# Side-chain variants of a minibinder against a Tenacibaculum SCP domain-containing protein

This site on an SCP domain-containing protein from Tenacibaculum poses a mixed chemical problem. Aromatic rings lie beside acidic side chains, histidines and exposed backbone, so a binder must cover nonpolar surface while leaving the neighbouring polar groups with hydrogen-bond partners.

Target sequence: MFSKKHFLILLIAFSFLSCGDNSTDEIEDLENKSITQEVHQLVNEHRATIGKSALTFNNQISEMALEHTKYMINKGKISHDNFDARFAQVRALVNAMSFAENVASKQNSAQEVVTGWLNSAGHRANIEGDYTHTGIGVLKNASGNYYFTQLFYSK

Starting minibinder, 86 residues: LSLEDDNVRLIDVYDTFNDALDAAEESAVENGYSTDSISIKQLNNGKVFELVFFESPDDSISYGIIFEDGKYYLIEVSDEDEDEDE

The predicted pose of the binder on its target:
Amino acid sequence: MFSKKHFLILLIAFSFLSCGDNSTDEIEDLENKSITQEVHQLVNEHRATIGKSALTFNNQISEMALEHTKYMINKGKISHDNFDARFAQVRALVNAMSFAENVASKQNSAQEVVTGWLNSAGHRANIEGDYTHTGIGVLKNASGNYYFTQLFYSK
Amino acid sequence: LSLEDDNVRLIDVYDTFNDALDAAEESAVENGYSTDSISIKQLNNGKVFELVFFESPDDSISYGIIFEDGKYYLIEVSDEDEDEDE
Repeated sequence: MFSKKHFLILLIAFSFLSCGDNSTDEIEDLENKSITQEVHQLVNEHRATIGKSALTFNNQISEMALEHTKYMINKGKISHDNFDARFAQVRALVNAMSFAENVASKQNSAQEVVTGWLNSAGHRANIEGDYTHTGIGVLKNASGNYYFTQLFYSK
Repeated sequence: LSLEDDNVRLIDVYDTFNDALDAAEESAVENGYSTDSISIKQLNNGKVFELVFFESPDDSISYGIIFEDGKYYLIEVSDEDEDEDE
């Protein structure tokens, strides 16, 4: 005996497809956002394997991570310059008690950067740490090399 | 991590965080460590910063930056243990 159900075509009208002019800048922005989301997913997948809670993605903190990624691109190398100022800003915004930062360049995918960080004891300790929130900034330089910043905080 | 710990050595004192960080990077390079992958975290409500430079998971050099009285004290942290001869 089967009750006939209304087939519900879930027409989720994804009007997120506001494609612009197919400009190179808009494609690059989508790629950077895609890599950012994949870094976040891979980090949380790793945390799940060790019984840690997923990090909550914070857009304001991610914009700070993007600003630092821009700084590193302009500098031409990875750096933790202004880390003290970044902590002061995060503390003012969200009353953070703890704060850490991972940076990288030269990796070409989210999987490469997260694997590289997990193979580094200090970077792995940040990924596995007692943090609750994260922000991630990913950009390419003019040569096509990616730069990454991941910020971690807890309240 | 403090200036009073037995396993720390003061390198120098700086007016800004970035100057202390630059000096840590220079010291790491002089000791044969890359600056391509480093970790940093803050401790003690922004008064202590822990820096680690890695060549491999088991081969690293550690520094601290301590903010006190408006100055940034750069220290090197060693793994050297003091043994009790008892």

All structures and binding changes described here come from computational prediction rather than laboratory measurement.

The binder engages the target mainly through its first helix and second strand. Binder F17, I40 and, from the third strand, F49 gather around target F83, while binder L21, I38 and I40 rest against target H80. Each trial adds a mutation to the parent, meaning the best design so far, and is compared with that parent.

## 1. T35E

The binder loop mutation T35E is predicted to be advantageous and is carried forward. Threonine has no persistent contact with the target, whereas glutamate just reaches target K77. Attraction between opposite charges is possible, but so marginal a contact does not establish the cause of the gain.

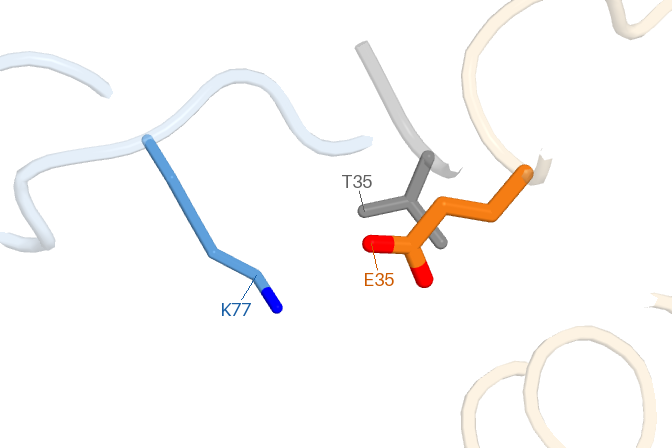
T35E near target K77, with the old side chain in gray, the new one in orange and the target in blue. These views use one predicted model apiece and draw its polar contacts as dashes; the discussion ignores those that don't recur across predictions.

## 2. Q42F

With Q42F in the binder's second strand, predicted binding is much weaker, and the parent is retained. Glutamine lies against target F87 and hydrogen-bonds to the backbone of target M97. Phenylalanine contacts target F87, R91 and M97 and makes a main-chain hydrogen bond with M97, but the binder shifts.

Binder I40 leaves target H80, and hydrogen bonds from binder S37 to target S120 and from binder N45 to target R91 disappear. New contacts at binder S37 and I38 evidently do not compensate. The rigid ring may be too bulky to fit without displacing the rest of the interface.

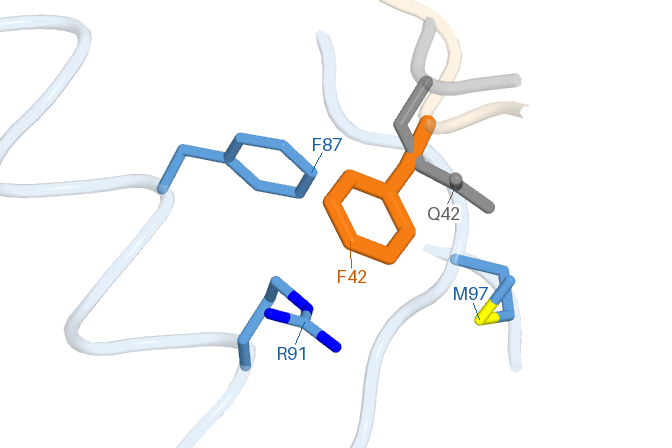
Q42F with target F87, R91 and M97, the old binder superimposed on the new pose.

## 3. S37L

The variant carrying S37L in a binder loop ranks lower and is set aside. The serine hydroxyl hydrogen-bonds to target S120, while leucine has no polar side-chain group and finds no lasting partner. The bond between the binder N45 backbone and target R91 is also lost. The likely cost is a polar interaction given up with no nonpolar packing in return.

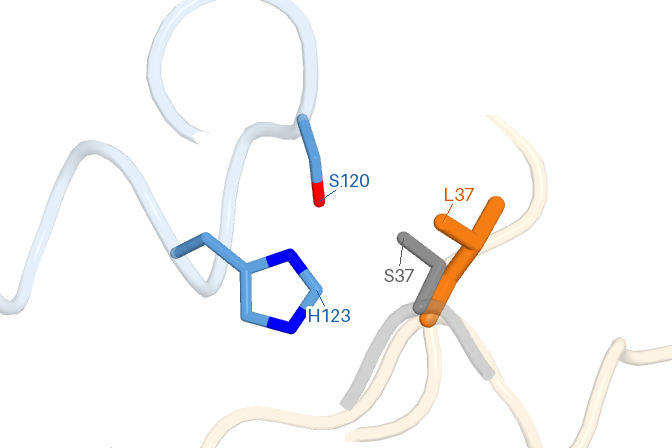
S37L with target S120 and H123.

## 4. F17L

When F17L is introduced into the binder's first helix, the modelled interface deteriorates, so phenylalanine stays. Its ring lies against target F83 and D84. Leucine only grazes target R91, and the binder adopts a different pose. Hydrophobicity alone thus seems insufficient here, and the broad aromatic face may help to seat the helix.

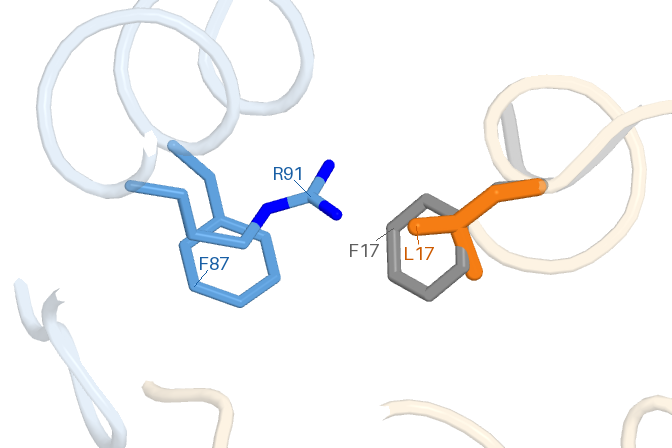
F17L with target F87 and R91, the old binder superimposed on the new pose.

## 5. Q42A

With Q42A in the binder's second strand, predicted binding is stronger, and the mutation joins T35E in the parent. Alanine gives up glutamine's hydrogen bond to the target M97 backbone but touches target F83 as well as F87. Its main chain pairs with that of target F99, a bond also seen in the starting design. Binder P57 meanwhile loses its packing against target A121.

Together with Q42F, this suggests that space at position 42 is limited, and that a methyl group lets the strand settle against the target's rings and backbone.

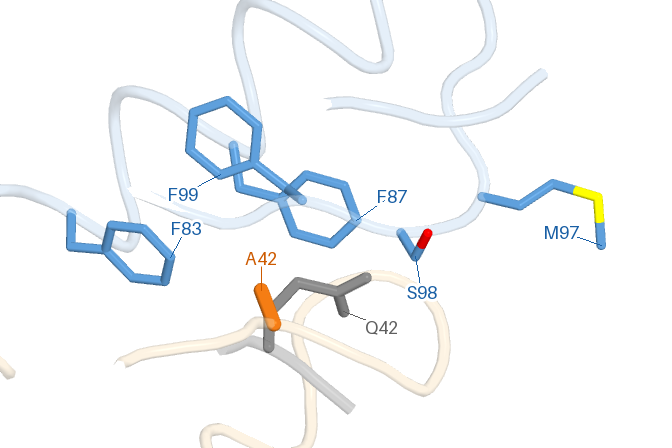
Q42A with target F83, F87, M97, S98 and F99.

## 6. D36Y

The binder loop mutation D36Y is predicted to be damaging and is not kept. Aspartate and tyrosine both rest against target I78, so the larger aromatic side chain gains no new partner. The contacts do not explain the decline.

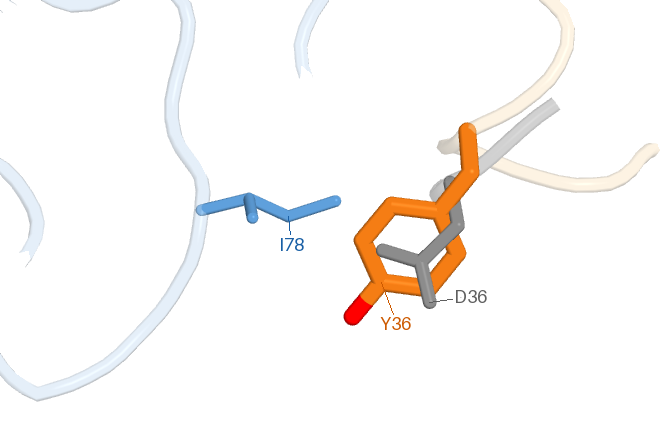
D36Y beside target I78.

## 7. N18D

N18D, in the binder's first helix, leaves predicted binding about the same, and the parent keeps asparagine. Both residues contact target D81 and hydrogen-bond to the backbone of target N82. Aspartate lacks the additional bond to the N82 side chain and brings negative charge close to target D81 and D84. These changes would ordinarily be unfavourable, and the contacts do not show why they carry no clear penalty.

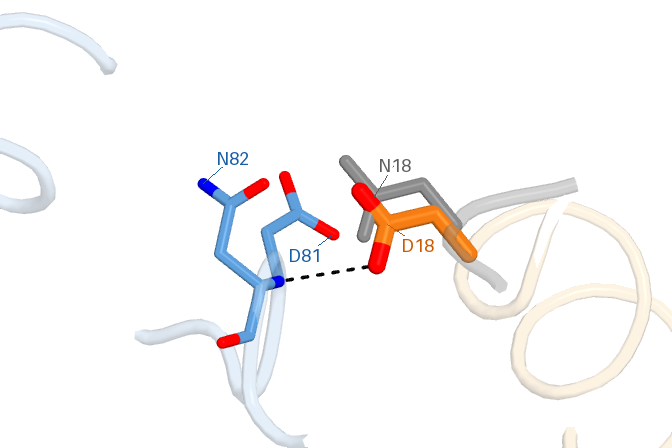
N18D with target D81 and N82.

## 8. L21K

The variant with L21K in the binder's first helix ranks about level with the parent, which is retained. Lysine preserves leucine's contact with target H80, presumably through its methylene groups, and also reaches target D81 to form a salt bridge. The cost of partly removing water from the charges may offset their attraction.

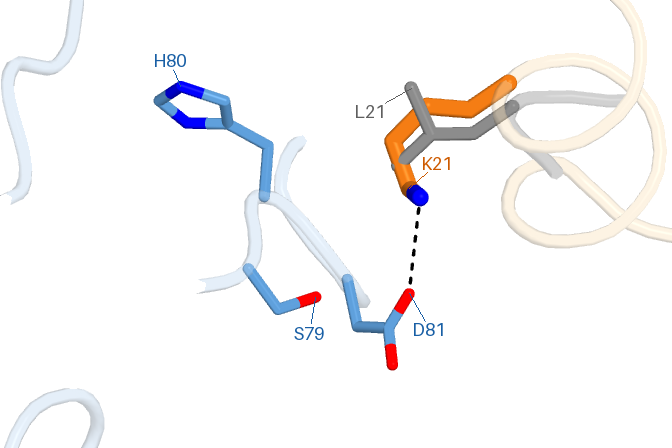
L21K with target S79, H80 and D81.

## 9. F54S

When F54S is introduced into a binder loop, the modelled interface improves, and this variant becomes the parent. Phenylalanine lies against target A121 and G122. Serine keeps the A121 contact, hydrogen-bonds to that residue's backbone, and uses its own backbone to bond with target S120.

The second strand also gains hydrogen bonds, from the binder I38 backbone to target H80 and H123 and from binder S39 to the backbone of target G122. A small polar residue probably suits this backbone-rich patch better than a large ring, and may let the nearby strand sit closer.

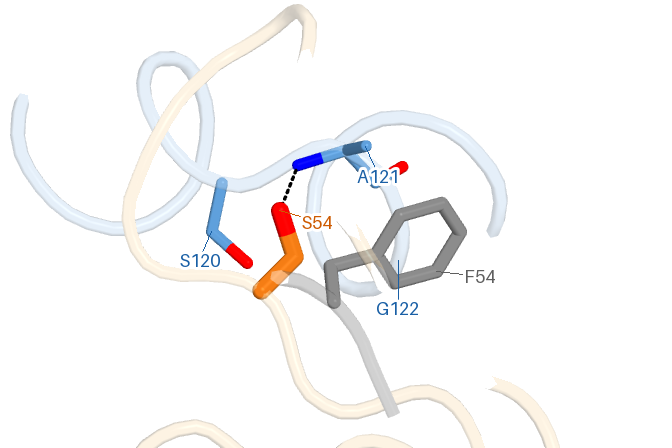
F54S with target S120, A121 and G122.

## 10. P57A

The binder loop mutation P57A is predicted to be tolerated, without a gain that would change the parent. Proline only brushes target N119, A121 and R124. Alanine, which has the backbone NH that proline lacks, forms a main-chain hydrogen bond with target N119. Nearby, binder S54 trades its bond to target S120 for packing on that residue and a bond to the target G122 backbone. The loop appears to have alternative arrangements of similar merit.

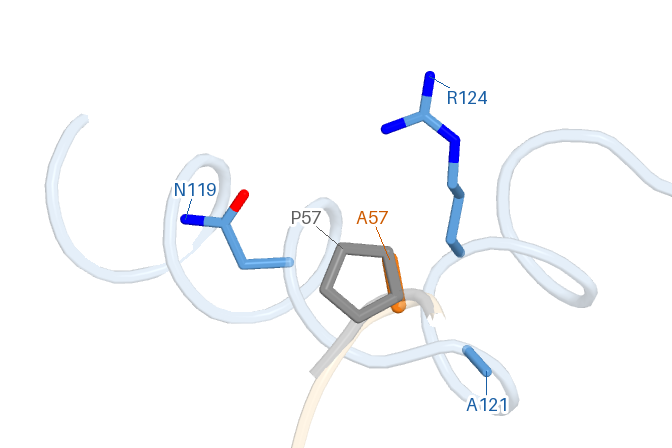
P57A with target N119, A121 and R124.

## 11. I38V

With I38V in the binder's second strand, the modelled interface is essentially unchanged, and isoleucine stays. Valine is shorter by one carbon but preserves both the packing against target H80 and the backbone hydrogen bonds to target H80 and H123. The extra carbon seems to contribute little.

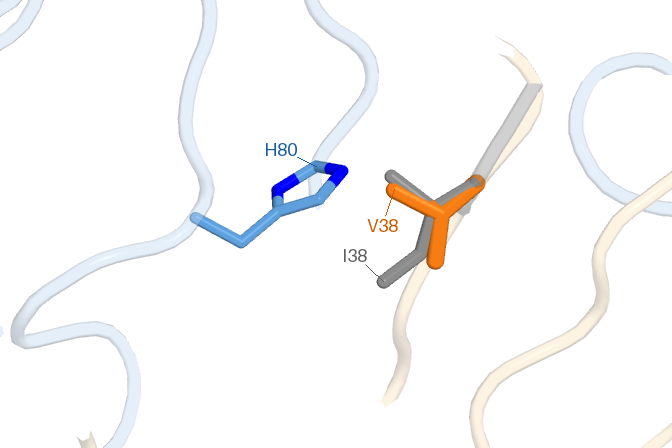
I38V beside target H80.

## 12. I38S

I38S, at the same strand position, ranks alongside the parent and is not adopted. The backbone bonds to target H80 and H123 persist, while a hydrogen bond to H80 replaces isoleucine's packing. Elsewhere, target K77 gains a salt bridge with binder E25 and packing with binder E35. Since isoleucine, valine and serine fare alike, the main chain at position 38 probably matters more than the choice among these side chains.

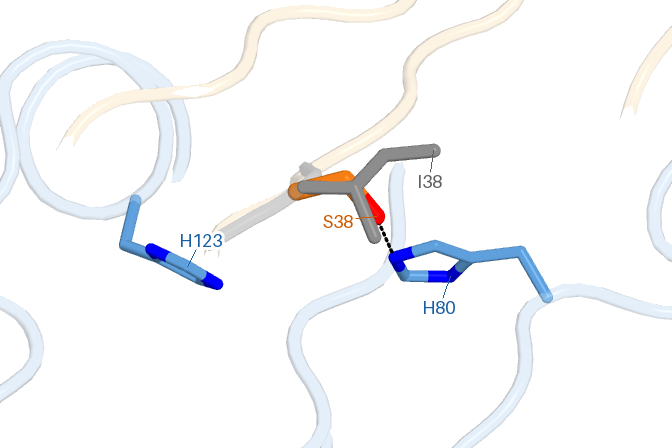
I38S with target H80 and H123.

## 13. E35R

The charge reversal E35R in a binder loop has little effect on predicted binding, and glutamate is retained. In the current parent, binder E35 forms a salt bridge with target K77, whereas arginine makes no persistent target contact. The bridge therefore appears dispensable, which argues against charge pairing as the sole explanation for the T35E result.

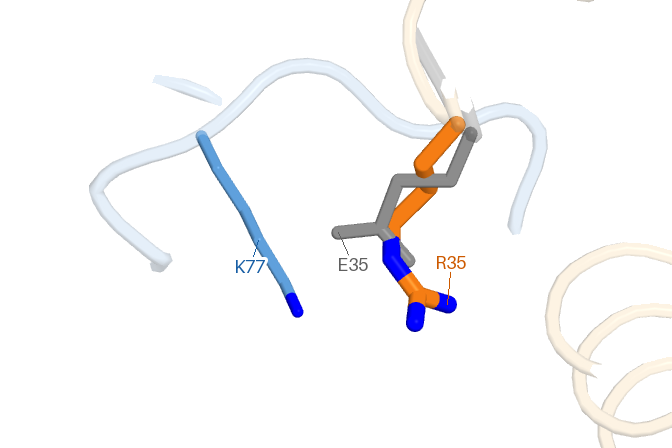
E35R near target K77.

## 14. I40V

I40V, in the binder's second strand, is predicted to be neutral, leaving the parent in place. Like isoleucine, valine contacts target H80 and F83, while its backbone bonds to the main chain of target E101 and to target N126. Both residues are nonpolar, β-branched and well suited to strands, which plausibly makes them interchangeable here.

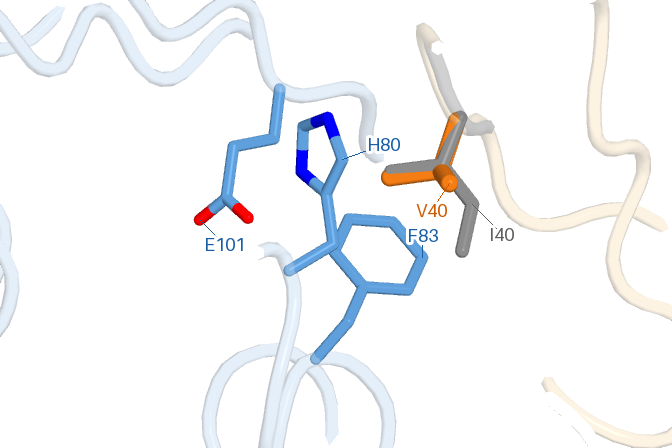
I40V with target H80, F83 and E101.

## 15. S39N

The variant carrying S39N in the binder's second strand ranks far lower, so serine stays. Serine fits against target G122 and H123 and hydrogen-bonds to the G122 backbone. Asparagine keeps the G122 interactions and adds a bond to target N126, but no longer contacts H123.

Its neighbours also lose backbone hydrogen bonds: binder I38 to target H80 and H123, and binder I40 to target E101. The longer side chain probably wedges the strand away from the target, at a cost that its new bond cannot repay.

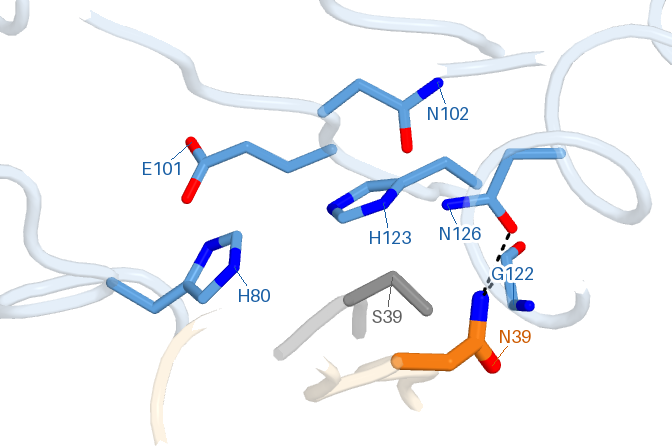
S39N with target H80, E101, N102, G122, H123 and N126.

## The best design and what the target favours

The best design combines T35E, Q42A and F54S. It ranks far above the starting design, and its interface is predicted with confidence.

Final sequence: LSLEDDNVRLIDVYDTFNDALDAAEESAVENGYSEDSISIKALNNGKVFELVFSESPDDSISYGIIFEDGKYYLIEVSDEDEDEDE

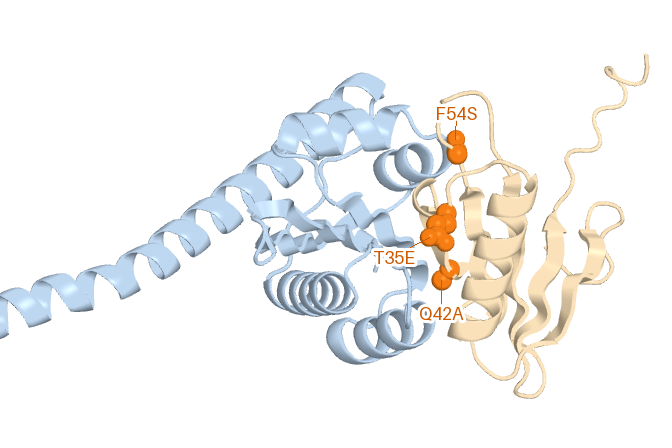
The whole final complex, with the target in pale blue, the binder in pale orange and the side chains that differ from the start as orange spheres.

The predictions favour a binder whose second strand lies close enough to hydrogen-bond through its backbone, from position 38 to target H80 and H123, from 40 to target E101 and N126, and from 42 to target F99. Small side chains appear to support this arrangement, namely serine at binder 39, alanine at 42 and serine at loop position 54. Around target F83, the preferred packing comes from an aromatic ring at binder 17 and isoleucine or valine at 40. In the loop before the strand, the predictions favour glutamate or arginine over threonine at 35, with aspartate at 36 and serine at 37.

Binder positions 18, 21, 38 and 57 accept the alternatives tried, and additional salt bridges bring no reliable predicted benefit. The changes to avoid are leucine at 17 or 37, large rings at 36 or 54 and, above all, added bulk at 39 or 42.